Target: DUF503 domain-containing protein, from Bacteria

Target sequence: MLIGLCKVYLFLPNSHSLKDKRGIMRSYINLLRKKYNISVSEIDQKNIWKNSTVGIASISDDRKVIDRIMAKIILDT

Starting binder: SPEIDALEDRLQELLREMEDLVERRPPTEELRAFARFFRRNIRDIRRQLRRVGETPANREDYEYLEAALDQARKVLAEAENQ

This is the structural model for those sequences.
């Protein structure tokens, strides 16, 4: 069993409130979940609406699969 | 509400199945890292579920939570298959 873990640090230029951030992050996380078989969780929940951090976990018996998923997520961000 | 209770039951079942997986396998750093991440993911979903229960819920809220639970199930199934 191989586990890929990464953190993605996001800047949210169009977020103007915590409500905006919540909606933007919901859409982003839902899109990632539909595209990839990954576990996604928001790591930092502070009173900052222009930034967010997500943690991503991918499980496979093939390291190439994990590396490809992580590379695609970084490029799509 | 019955919808909230059903989603909470699914959360508890996922946690139990993940803990059973961890108990059945040799303890590795990868398995421990997976378990920590999975518990964090479930805690995040539970927090959002409680928030939905405190406000008038709409269909989009339930669909988002169901998708999150469906994905957690798929990730756990992949871990079980390894």
């Amino acid at each position: 069993m191989l586990i890929g873990l990464c953190k993605v640090y996001l800047f949210l230029p169009n977020s103007h409130s915590l409500k905006d951030k919540r909606g933007i992050m919901r859409s982003y996380i839902n899109l990632l979940r539909k595209k990839y078989n990954i576990s996604v969780s928001e790591i930092d929940q502070k009173n900052i609406w222009k930034n967010s951090t997500v943690g991503i976990a991918s499980i496979s018996d093939d390291r190439k699969v994990i590396d490809r998923i992580m590379a695609k997520i970084i490029l799509d961000t | 509400s019955p919808e909230i209770d059903a989603l909470e039951d699914r959360l508890q079942e996922l946690l139990r199945e993940m803990e059973d997986l961890v108990e059945r396998r040799p303890p590795t750093e990868e398995l421990r890292a997976f378990a920590r991440f999975f518990r964090r993911n479930i805690r995040d979903i539970r927090r959002q579920l409680r928030r939905v229960g405190e406000t008038p819920a709409n269909r989009e809220d339930y669909e988002y939570l169901e998708a999150a639970l469906d994905q957690a199930r798929k990730v756990l199934a992949e871990a079980e298959n390894q």

All structures and binding effects here, however plausible, are computed predictions, not measurements.

## Trial 1

F34->W and R40->F alter the binder's second helix, where F34 rests on target I3 and I59 and R40 grazes S41 and I43. With both in the sequence, predicted affinity is lower. No reliable complex emerges. Tryptophan may be too bulky for its site, but neither substitution is tested alone.

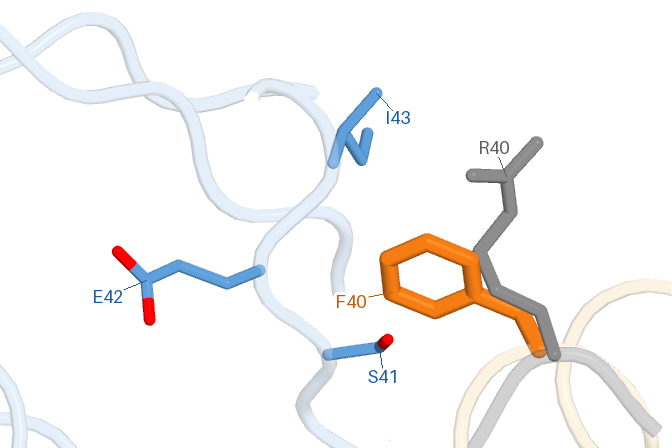
R40->F overlaid on the earlier pose near target S41, E42 and I43, with the old side chain gray, the new one orange and target residues blue. The close-ups each come from a single predicted structure, whose polar contacts are dashed; the text counts only contacts that most of the models share.

## Trial 2

The binder receives A33->E and R40->Y. A33 only brushes target L5, as R40 does S41 and I43. The predicted outcome is an improvement, and this design becomes the incumbent. E33 lies against target L5 and Y40 against I43, while binder Y64 gains a hydrogen bond to target R33. Turning marginal contacts into packing probably helps, despite some losses elsewhere, though the credit cannot be divided.

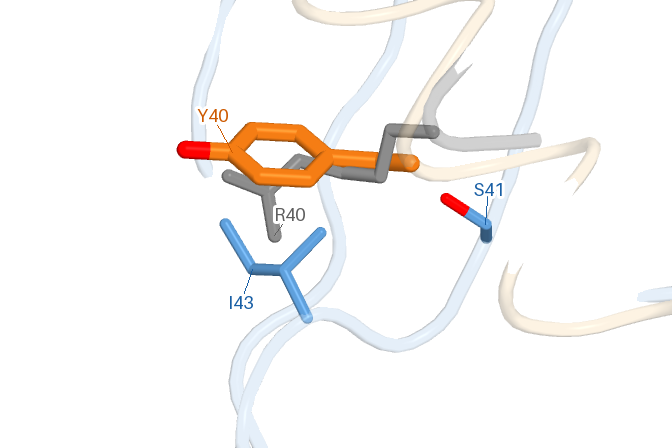
R40->Y beside target S41 and I43.

## Trial 3

Y64->E replaces a third-helix tyrosine that lies on target R26 and N30 and hydrogen-bonds to R33. The modelled effect is a probable impairment. E64 forms a salt bridge with target R26 and a hydrogen bond to N30, but these exposed polar contacts apparently do not repay the loss of the ring's packing and its bond to R33.

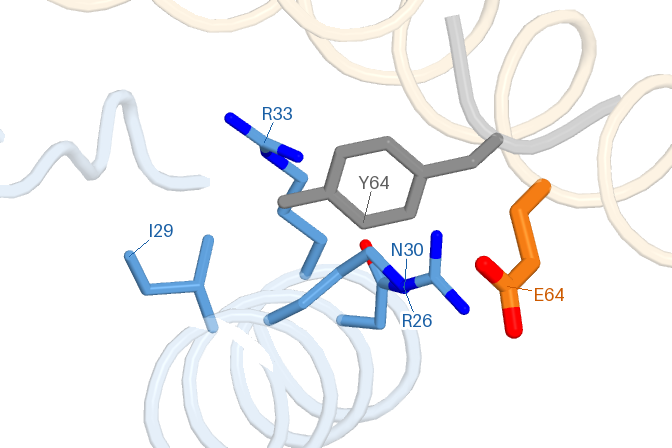
Y64->E among target R26, I29, N30 and R33.

## Trial 4

F37->S changes a binder residue that covers target L5, G55, I56 and A57. Once it is in place, expected affinity is far lower, and the binder finds no dependable placement. Serine is small and polar, so it probably leaves this largely nonpolar strand surface uncovered.

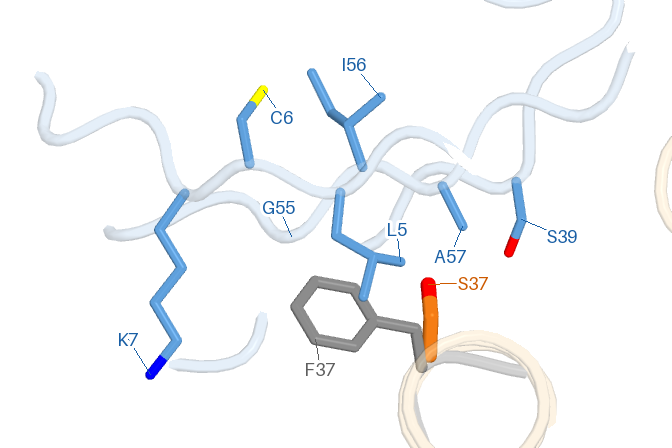
F37->S on the earlier pose, with target L5, S39 and G55 to A57.

## Trial 5

The substitutions are D44->T and A79->S. Binder D44 sits against target S41, and A79 lightly meets M1 and I59. The computed result is a steep decline, with no trustworthy arrangement of the chains. Both new residues favor helices less than alanine does, but the old contacts are too modest to explain so large a drop.

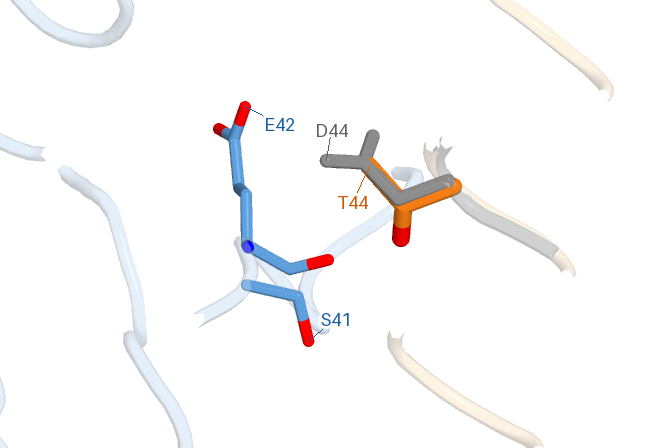
D44->T on the earlier pose, near target S41 and E42.

## Trial 6

E78->I and A79->L fall near the end of the third helix, where E78 leans on target I59 and A79 skims M1 and I59. Severe impairment is predicted, and the docking becomes uncertain. Hydrophobic side chains might suit I59 chemically, but this pair may crowd the space.

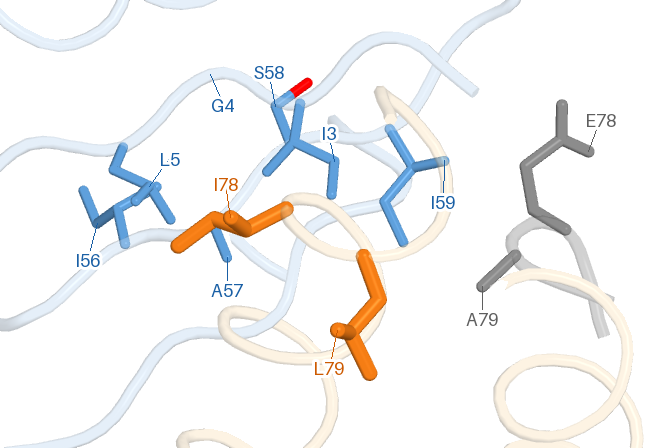
E78->I and A79->L on the earlier pose, by target I3, L5, A57 and I59.

## Trial 7

R25->I changes a binder loop residue just within reach of target M1, and F34->L changes the ring on target I3 and I59. With these in the sequence, modelled affinity is much lower, and no convincing complex forms. Leucine may underfill the phenylalanine's site, although the loop substitution could also be responsible.

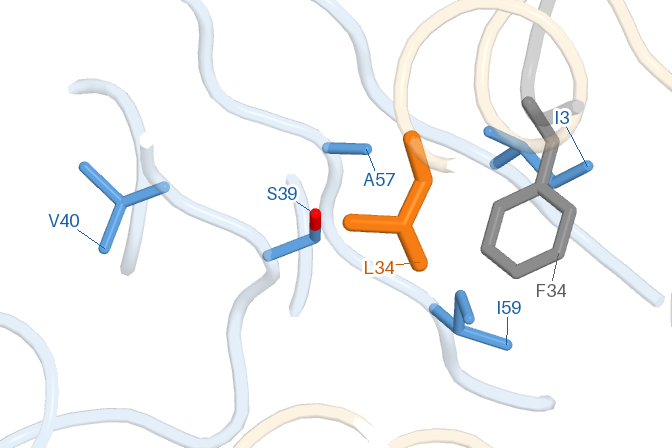
F34->L on the earlier pose, near target I3, A57 and I59.

## Trial 8

The binder takes Y40->L and R47->W. Y40 rests on target I43, and R47 grazes E42 and Q45. Predicted binding is essentially unchanged, so the incumbent stays. L40 keeps the I43 contact, W47 lies against target K46, and binder D44 gains a salt bridge to that lysine. Position 40 may need only nonpolar bulk, unless a loss there is offset by the new contacts.

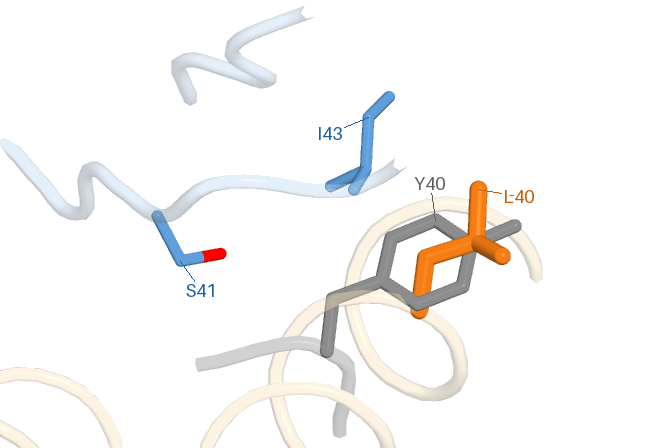
Y40->L beside target S41 and I43.

## Trial 9

F37->I and Q82->M come together. F37 covers target L5 and G55 to A57, while the terminal Q82 touches M1, I59 and D61 and hydrogen-bonds to the D61 backbone. The modelled verdict is a probable improvement, and both enter the incumbent.

I37 retains target G55 to A57 and trades L5 for S39. M82 gives up the hydrogen bond but spreads across target M1 and I59 to D61. Binder R25, E30 and L31 also gain contacts with target M1, L5 and I3, respectively. Closer nonpolar packing is a plausible cause, though neither substitution is isolated.

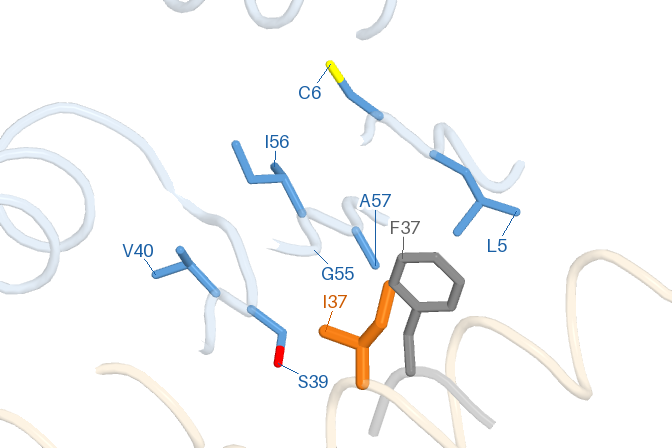
F37->I with target L5, S39, V40 and G55 to A57.

## Trial 10

E30->R and I37->R affect binder residues lying on the target's strands, E30 on I3 and L5, and I37 on S39 and G55 to A57. With both arginines present, expected affinity is far lower. The complex is left unresolved, plausibly because a long, charged side chain is costly to bury at position 37.

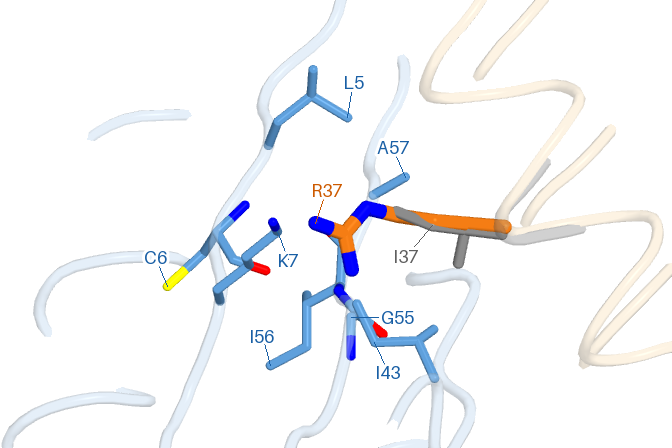
I37->R on the earlier pose, near target L5, K7, I43 and G55 to A57.

## Trial 11

The binder is changed by E30->Y and Y64->F. E30 contacts target I3 and L5, and Y64 contacts R26 and N30. The predicted outcome is a sharp decline, without a credible binding position. Phenylalanine lacks the hydroxyl that can bond to target R33, and a ring at 30 may not fit. Either could matter.

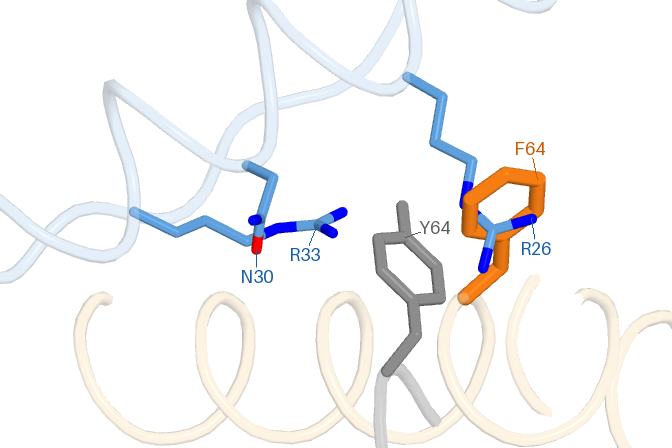
Y64->F on the earlier pose, with target R26, N30 and R33.

## Trial 12

R47->Q removes a binder positive charge near target K46, and M82->N replaces the methionine on target M1 and I59 to D61. The computed effect is a probable impairment. Q47 makes no lasting contact. N82 hydrogen-bonds to the target D61 backbone but leaves I59 and S60, and binder E78 loses a hydrogen bond to target N37. The lost packing may outweigh any relief of charge repulsion.

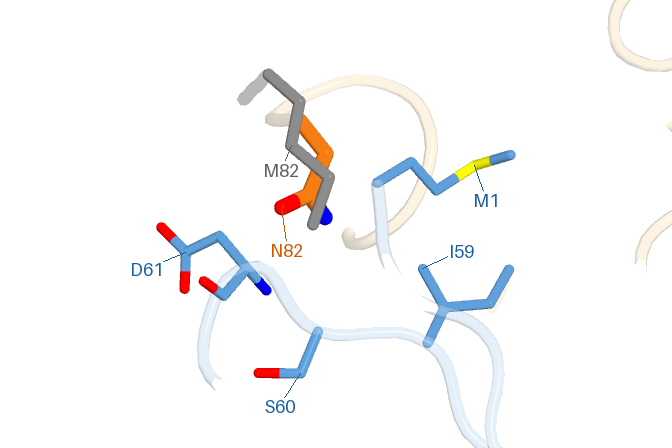
M82->N beside target M1, I59, S60 and D61.

## Trial 13

A79->V and M82->I involve two binder residues on target I59, with M82 also reaching M1, S60 and D61. Once they are introduced, predicted affinity is far lower, and the binder has no settled position. Both new side chains branch close to the backbone, which may strain the helix end or crowd I59.

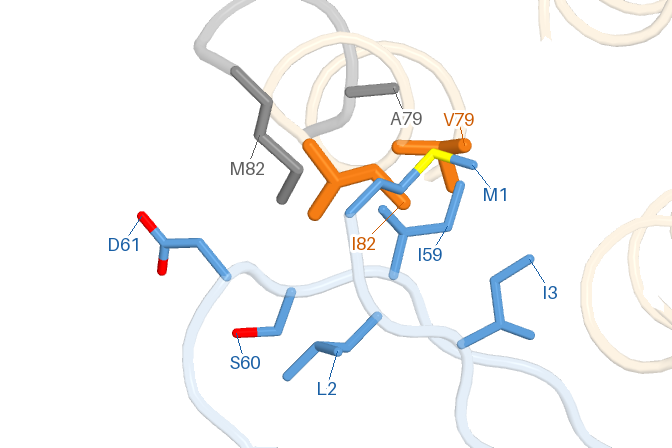
M82->I and A79->V on the earlier pose, by target M1, I3 and I59 to D61.

## Trial 14

The binder receives I37->D and Y64->F. I37 sits on target S39 and G55 to A57, and Y64 on R26 and N30. Modelled binding declines greatly, and no reliable pose remains. Burying aspartate against the strands is a likely cost, though the lost tyrosine hydroxyl may contribute.

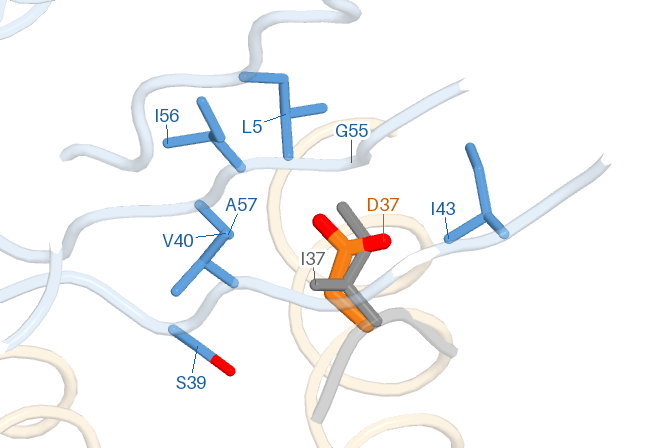
I37->D on the earlier pose, near target L5, S39 and G55 to A57.

## Trial 15

I37->M and Y64->Q alter the same binder contacts, with the target's strands and its helix respectively. Heavy impairment is expected, and the placement is doubtful. Methionine is still nonpolar, so its shape may be unsuitable, or losing the ring at 64 may hurt, as it appears to in trial 3.

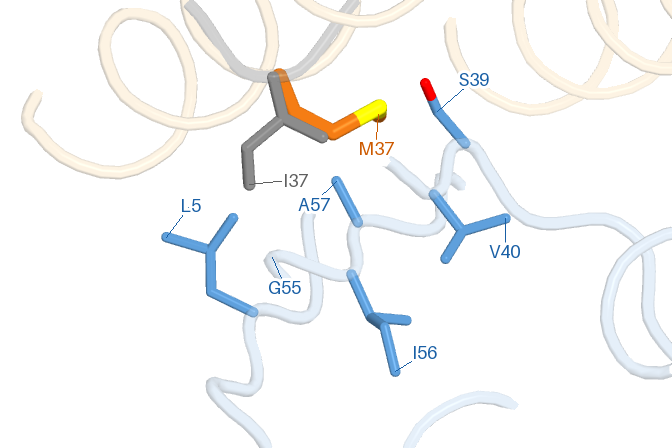
I37->M on the earlier pose, with target L5, S39 and G55 to A57.

## Trial 16

L31->K replaces the binder leucine on target I3, and I37->S the isoleucine on S39 and G55 to A57. With this pair, computed affinity is much lower, and no well-defined complex appears. Both put polar groups where nonpolar ones lay. Serine at 37 is damaging alone in trial 4, so the lysine's share is unknown.

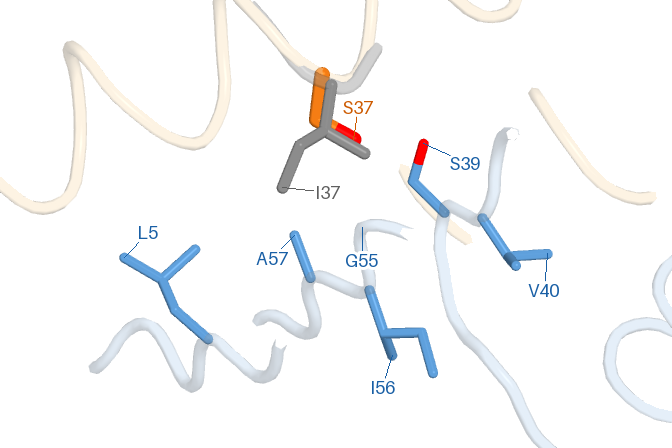
I37->S on the earlier pose, by target L5, S39 and G55 to A57.

## Trial 17

D44->N changes a binder aspartate that hydrogen-bonds to target S41. The predicted outcome is an improvement, and the substitution joins the incumbent. N44 keeps that bond and adds bonds to target Q45 and the E42 backbone, while binder N41 regains one to target S39. The likely reason is that an amide can both donate and accept hydrogen bonds, and carries no negative charge near E42.

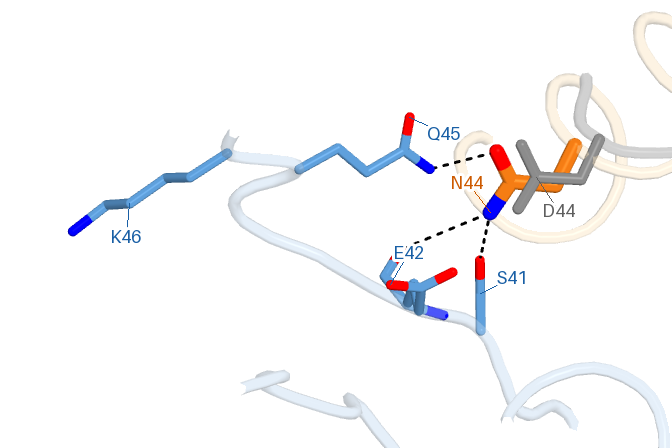
D44->N with target S41, E42, Q45 and K46.

## What the predictions favor

The best design carries A33->E, F37->I, R40->Y, D44->N and Q82->M. It is predicted to bind far better than the start, with a confidently modelled interface.

Final binder: SPEIDALEDRLQELLREMEDLVERRPPTEELREFARIFRYNIRNIRRQLRRVGETPANREDYEYLEAALDQARKVLAEAENM

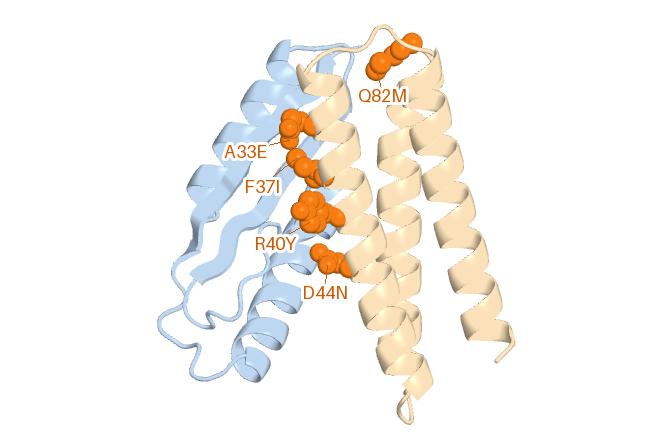
The final complex, with the target pale blue, the binder pale orange and side chains that differ from the start as orange spheres.

The predictions favor nonpolar cover over the target's strands: binder L31 and F34 on I3, F34 also on A57 and I59, and isoleucine or phenylalanine at 37 on G55 to A57. Binder E30 and E33 lie along target L5. Tyrosine or leucine at 40 suits target I43, and methionine at 82 suits the patch around M1 and I59.

Around that core, the models favor asparagine at binder 44 for target S41, E42 and Q45, and tyrosine at 64 against target R26, N30 and R33. Binder D61 pairs with target R26, and Q71 and E78 hydrogen-bond to target N37.

The clearest things to avoid are serine at 37 and glutamate at 64, each predicted to weaken binding on its own. Charge at 37 and replacements for E30, F34 or A79 also fare poorly, though only in paired substitutions.